Client: The target is an acetyltransferase (GNAT) domain-containing protein from Chryseolinea.

Target sequence: MFFTIHHRNPTLAEYQTLRQRVSWPAFDDALAGAGLSKSLFSVVIQNEHGHTVGMGRIVGDDALYFNIHDVIVVPECQRQGVGKMIVKELLAYADKKGGTNSQIGLSSSKGREAFYRAFGFTERPNDRMGAGMVLVKK

Starting nanobody: QVQLQESGGGLVQAGGSLRLSCAGSGRTVNIFQMAWFRQAPGKEREFVSSILWLNGVTVYRDSVKGRFTIARDNAANAVYLQMNSLKPEDTAVYYCAASVRGSGKVYWGQGTQVTVSS

Computed backbone of the complex, before any changes:
């Protein structure tokens, strides 16, 4: 399969479709649109037919803290290096914008920790850092 | 502004080998992926093989796995397709393609004819 990589936010339709394809919880359309508009940088992967098959995005303050979200590859395109391509593009952006002691973070899906370790991410908790914490609003 | 030029096509008997080359020229290029496609008369253009430019990850169409090998030469801005154990069904015009990071823009070569006689 031949892929193209685009430096743009996904459309709302692309985003909601990609989340559905990997069985992630849906967001309300207005909320998703608002969130996407706040992305610092996003990548979209299309196949040779122009179908969107992957994405990833960064949110943060564009200087000190960068958070990777929504690294998605549709099932039929997995294990072909697409996920690696997405993360490399996101890291290149953060590396260009950040400086000494800037932090690039993410929360790995269960079972994907080794994939992210290969890029140099350190798991938490560890000897120096406590566990990551999340509160899901209801 | 990337120009792609294929070479290495020709006539070969079944079971033979050919090596295709694709050289890129132009200014600074943010190549993301290079690929080979082919089109036989009366058929749609089809994917053959691809290579991610920076990390060398390769993909092959099932019908060519084990017979064809894609390789890159970053210093020469070139990609190669080594074609072994050629079959008459491999007869086609072979096209080189390059996708560029960021814009999603794709550049195409003019094609090189590969003909495999039985």
């Amino acid at each position: 399969m031949f892929f193209t990589i685009h430096h743009r936010n996904p459309t709302l339709a692309e985003y909601q479709t990609l989340r559905q394809r990997v069985s992630w919880p849906a967001f309300d359309d207005a909320l998703a649109g608002a969130g996407l508009s706040k992305s610092l940088f996003s990548v979209v992967i299309q196949n040779e037919h122009g179908h969107t098959v992957g994405m990833g995005r960064i949110v943060g303050d564009d200087a000190l803290y960068f958070n990777i979200h929504d690294v998605i590859v549709v099932p039929e395109c997995q294990r072909q290096g697409v996920g690696k391509m997405i993360v490399k593009e996101l890291l290149a952006y953060a590396d260009k914008k950040g400086g000494t002691n800037s932090q690039i973070g993410l929360s790995s899906s269960k079972g994907r920790e080794a994939f992210y370790r290969a890029f140099g991410f350190t798991e938490r908790p560890n000897d120096r850092m406590g566990a990551g914490m999340v509160l899901v609003k209801k | 502004q990337v120009q792609l030029q294929e070479s290495g096509g020709g006539l070969v008997q079944a079971g033979g080998s050919l090596r295709l080359s694709c050289a890129g020229s132009g200014r600074t290029v943010n190549i993301f992926q290079m690929a080979w496609f082919r089109q036989a008369p009366g058929k749609e253009r089809e994917f053959v093989s691809s290579i991610l430019w920076l990390n060398g990850v390769t993909v092959y169409r099932d019908s060519v796995k084990g017979r064809f090998t894609i390789a890159r030469d970053n210093a020469a801005n070139a990609v190669y397709l080594q074609m072994n154990s050629l079959k008459p069904e491999d007869t086609a015009v072979y096209y080189c393609a390059a996708s560029v990071r960021g814009s999603g823009k794709v550049y195409w070569g003019q094609g090189t004819q590969v003909t495999v006689s039985s």

Consultant: Every structure and every effect on binding discussed here is a computed prediction, not a measurement.

Client: Numbering each chain sequentially, the first candidate is S99T, in the binder's CDR3. How does it fare?

Consultant: It ranks worse than the start. S99 lies against target F2 and hydrogen-bonds to the backbone of target F3, whereas the threonine version cannot be placed reliably. Threonine keeps the hydroxyl, so its extra methyl may crowd a tight spot.

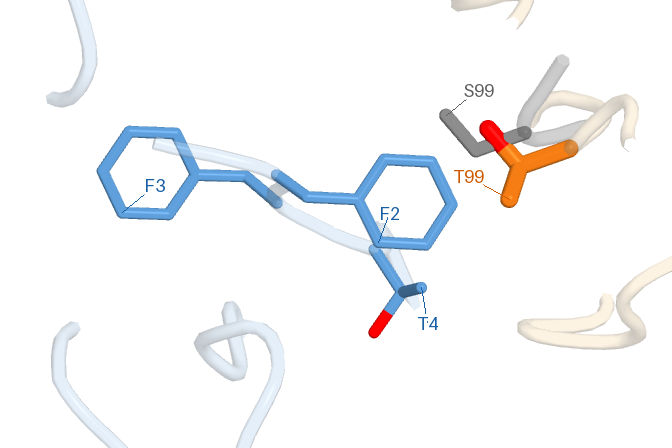
S99T beside target F2, F3 and T4, with the old side chain gray, the new one orange and target residues blue. Here and below, any dashes link polar atoms that lie close in one sampled model; the text goes by what most predictions agree on, which may be fewer bonds.

Client: What about F32L, in CDR1?

Consultant: That substitution is predicted to diminish binding. F32 rests against target I5 and M85, and with leucine no dependable complex emerges. Leucine is still hydrophobic, but probably cannot cover this patch as the broad ring does.

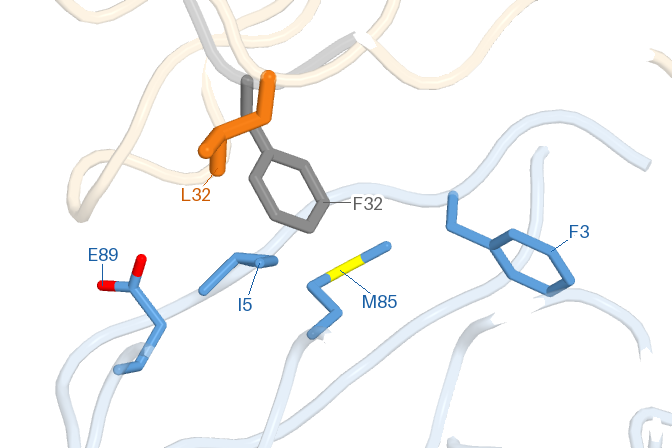
F32L with target F3, I5, M85 and E89.

Client: And L54D in CDR2, together with K105L in CDR3?

Consultant: The pair ranks better and becomes the working design. L54 has no stable partner, while D54 forms a salt bridge with target K88. Position 105 makes no lasting contact as either residue. The charge pairing is a plausible explanation, but the two substitutions arrive together, so neither can take the credit.

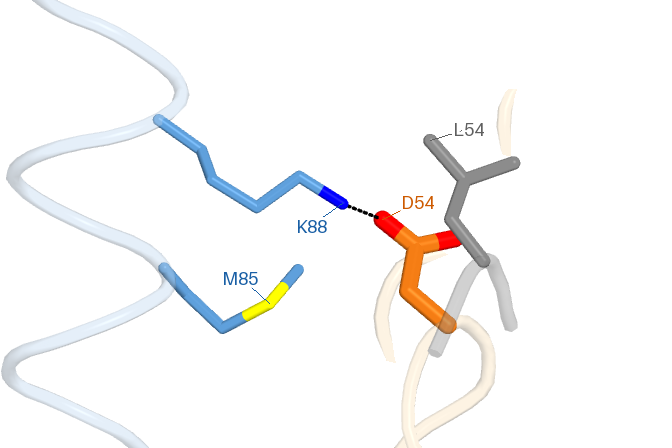
L54D near target M85 and K88.

Client: Next is framework A35L, with L52M and D54E in CDR2.

Consultant: The predicted effect is strongly negative. In the working design, A35 touches target F2, D54 pairs with target K88, and L52 has no consistent contact. The candidate yields no trustworthy binding arrangement. Leucine at 35 might take up room that target F2 needs, though the other changes could also be responsible.

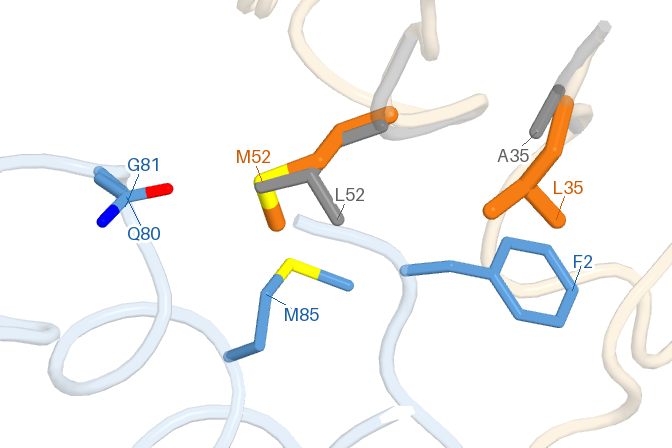
L52M and A35L, laid onto the earlier design's pose, with target F2, Q80, G81 and M85.

Client: What does L52F do by itself?

Consultant: It is predicted to boost binding, and it is carried forward. Where leucine has no regular partner, phenylalanine reaches target F3 and M85. The larger, flat ring appears to fill a gap beside these aromatic and sulfur-containing side chains, burying more nonpolar surface.

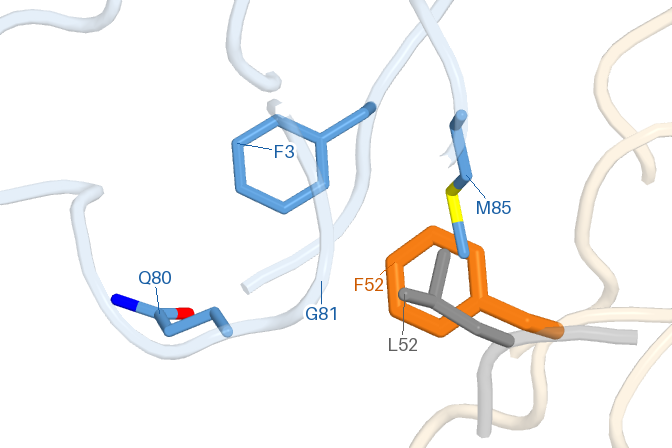
L52F among target F3, Q80, G81 and M85.

Client: How about R101L, in CDR3?

Consultant: This ranks worse than the working design. R101 lies along target I5 and E89 and forms a salt bridge with the latter. Leucine keeps only the I5 contact. Binder F32 picks up target T4, but that apparently does not make up for what arginine provides here.

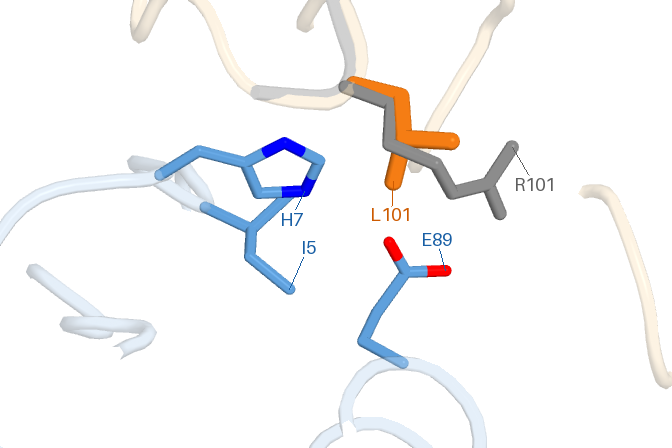
R101L with target I5, H7 and E89.

Client: And A35P, in the framework?

Consultant: The predicted effect is negative. Proline still touches target F2, but binder F32 loses target F3, and binder Q33 and S50 lose their hydrogen bonds to the backbone of target M1. Proline lacks a backbone NH and restricts the chain, so it may distort the strand that positions these neighbors.

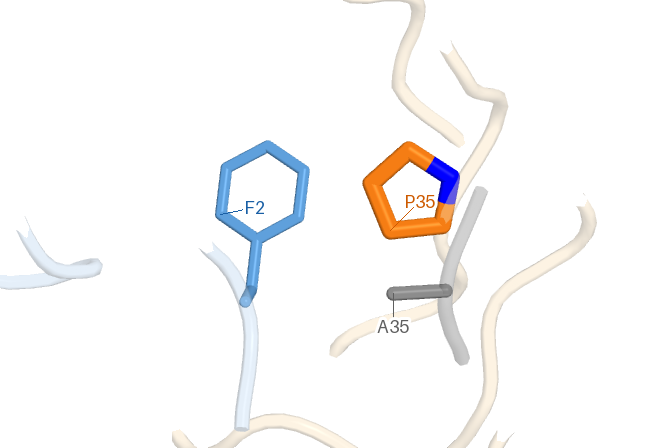
A35P next to target F2.

Client: What happens with D54S, R101L and the CDR3 substitution S103D combined?

Consultant: Together they are predicted to diminish binding. S54 gives up the salt bridge to target K88. L101 stays against target I5 and E89, without the charge pairing. Position 103 goes from brushing target I5 and H6 to brushing only I5. The lost salt bridges could matter, but this candidate cannot separate the causes.

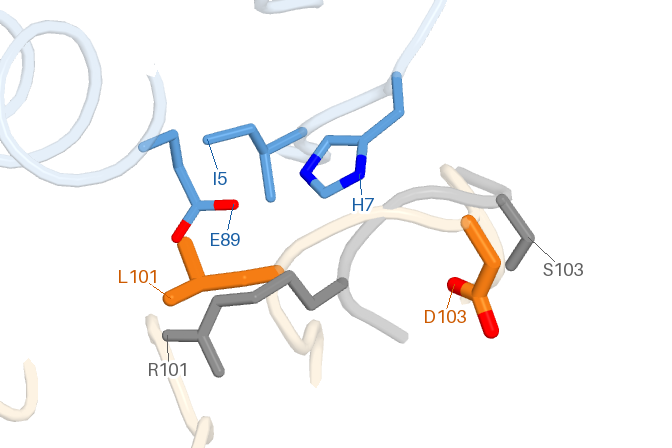
R101L and S103D with target I5, H7 and E89.

Client: Then what about S103D alone?

Consultant: It also ranks worse, so serine stays. Only the faint contact with target H6 disappears, which explains little. Position 103 sits between binder G102 and G104, which hydrogen-bond to the target's backbone, so aspartate may suit that turn less well.

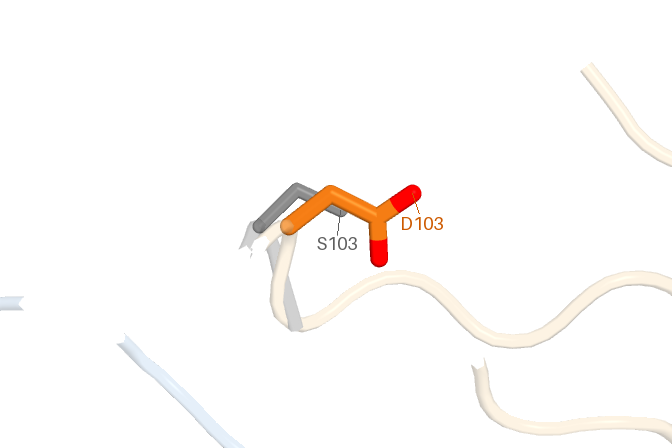
S103D, with no target residue close enough to be drawn.

Client: Suppose V29A, in CDR1, accompanies R101L.

Consultant: The predicted effect is negative. Position 29 has no persistent contact either way, and L101 touches target I5 and E89 without the salt bridge. Binder F52 gains target Q80, G81 and V82, while binder S99 loses target T4. New contacts evidently need not add up to a better design.

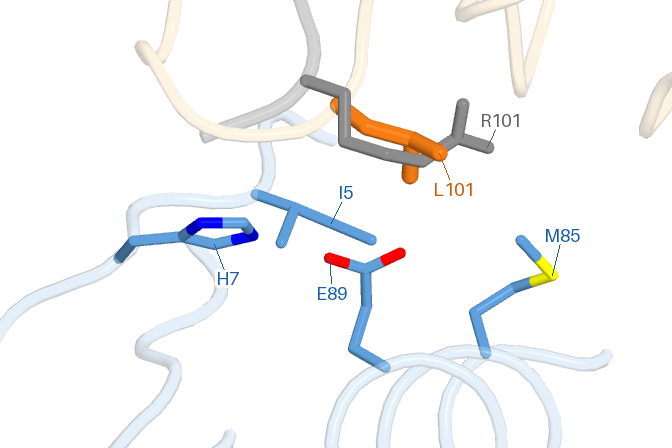
R101L near target I5, H7, M85 and E89.

Client: How does V59I, in CDR2, compare?

Consultant: It ranks better and joins the working design. Valine only grazes target M1, while isoleucine, larger by one carbon, settles against target Q80. Binder F32 also gains target T4, although binder G104 loses its backbone hydrogen bond with target I5. The extra reach probably improves the fit at this edge.

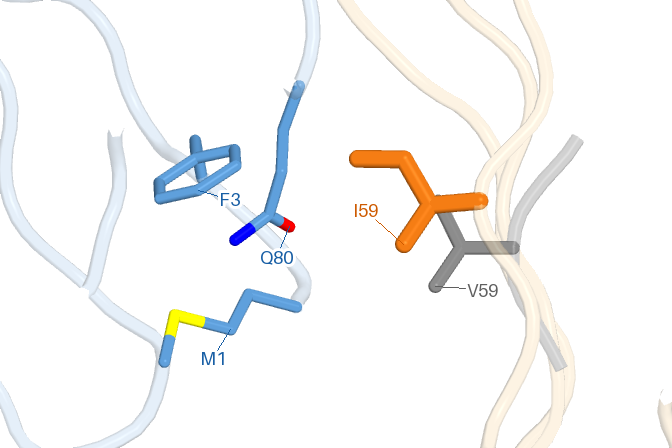
V59I with target M1, F3 and Q80.

Client: What about V106A, in CDR3?

Consultant: This change is predicted to diminish binding. Both residues contact target F2, but alanine presumably covers less of the ring. Elsewhere, binder G104 recovers its bond with target I5 and binder F32 loses target T4, so restoring that backbone bond is not enough.

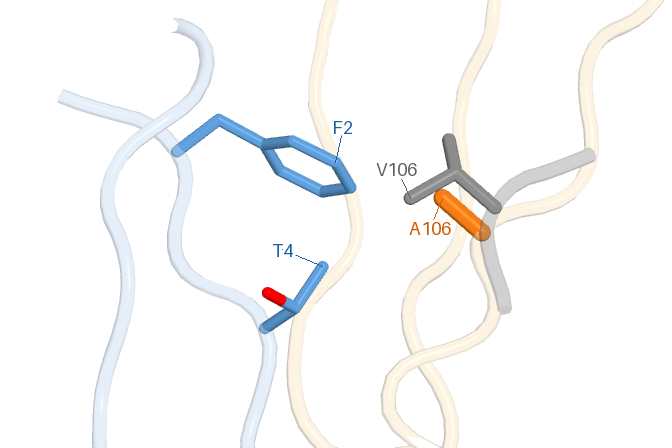
V106A beside target F2 and T4.

Client: And V100F, in the same loop?

Consultant: It ranks far worse. Valine and phenylalanine both merely skim target I5, so the contacts do not explain the drop. One possibility is that the bulky ring disturbs the shape of CDR3.

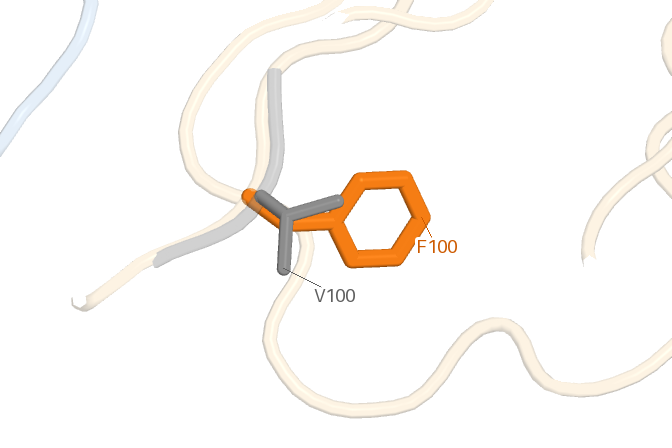
V100F, with no target residue near enough to show.

Client: How does R101L alone fare now that I59 is present?

Consultant: Its predicted effect is again negative. Leucine keeps target I5 but loses both the packing and the salt bridge with target E89. Binder G104 regains its bond to target I5, and binder F32 parts from target T4. The working design is unchanged.

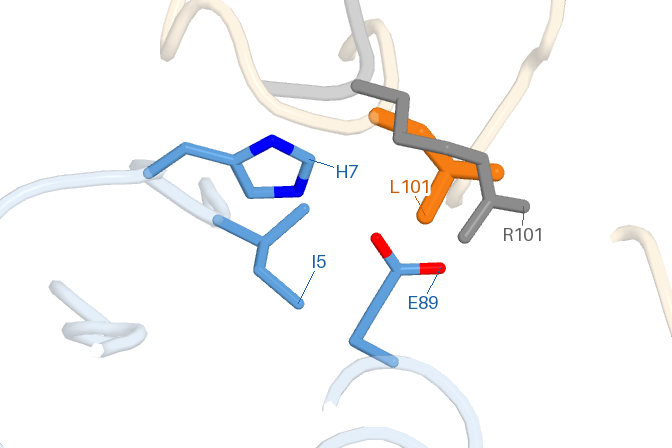
R101L alongside target I5, H7 and E89.

Client: What about D54S and T58S in CDR2, together with R101L?

Consultant: This combination is predicted to boost binding, and all three substitutions are kept. S54 only brushes target M85 and K88, and L101 rests on target E89 without I5, so both salt bridges are gone. Position 58 has no stable contact before or after. Binder G104 regains its bond with target I5, while binder Q33 loses its bond to the backbone of target M1.

These contacts do not account for the gain. R101L ranks worse alone, and neither D54S nor T58S appears singly, so the benefit belongs to the combination in this background.

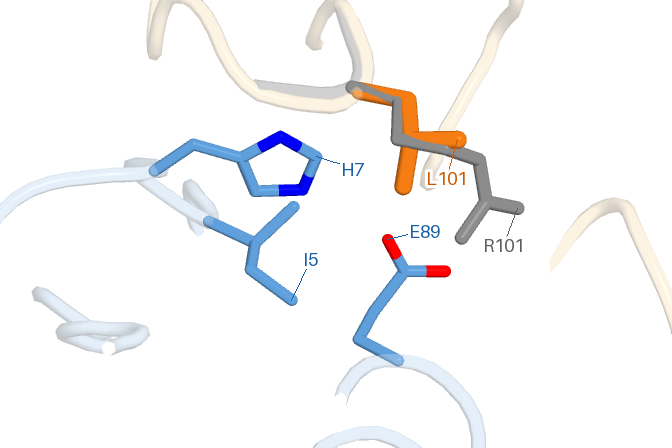
R101L shown with target I5, H7 and E89.

Client: Which design is best overall?

Consultant: That last candidate, which ranks far better than the start and has a confidently predicted interface. It carries L52F, L54S, T58S, V59I, R101L and K105L.

Final sequence: QVQLQESGGGLVQAGGSLRLSCAGSGRTVNIFQMAWFRQAPGKEREFVSSIFWSNGVSIYRDSVKGRFTIARDNAANAVYLQMNSLKPEDTAVYYCAASVLGSGLVYWGQGTQVTVSS

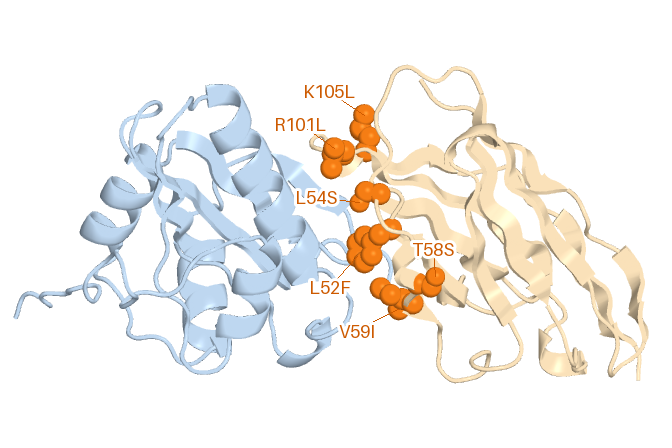
The whole final complex, with the target pale blue, the binder pale orange and side chains that differ from the start as orange spheres.

Client: So what does this target want from a binder?

Consultant: The predictions favor a close fit around its N-terminal segment. Target F2 is surrounded by binder Q33, A35, F37, F47, A97, S99 and V106. That pocket does best with small residues at 35 and 99 and valine's bulk at 106. Hydrogen bonds hold the target's backbone: binder S50 to M1, Q33 and S99 to F3, G102 to I5 and H7, and G104 to I5.

They also favor aromatic rings at binder 32 and 52, over the hydrophobic patch of target F3, I5 and M85, and isoleucine at 59 against target Q80. Salt bridges to target K88 and E89 appear dispensable, since the best design has neither, yet leucine at 101 outranks arginine only alongside S54 and S58, so those three are best kept together.

The substitutions to avoid, on these predictions, are proline at 35, threonine at 99, leucine at 32, alanine at 106 and aspartate at 103, and above all phenylalanine at 100 and the combination of A35L, L52M and D54E.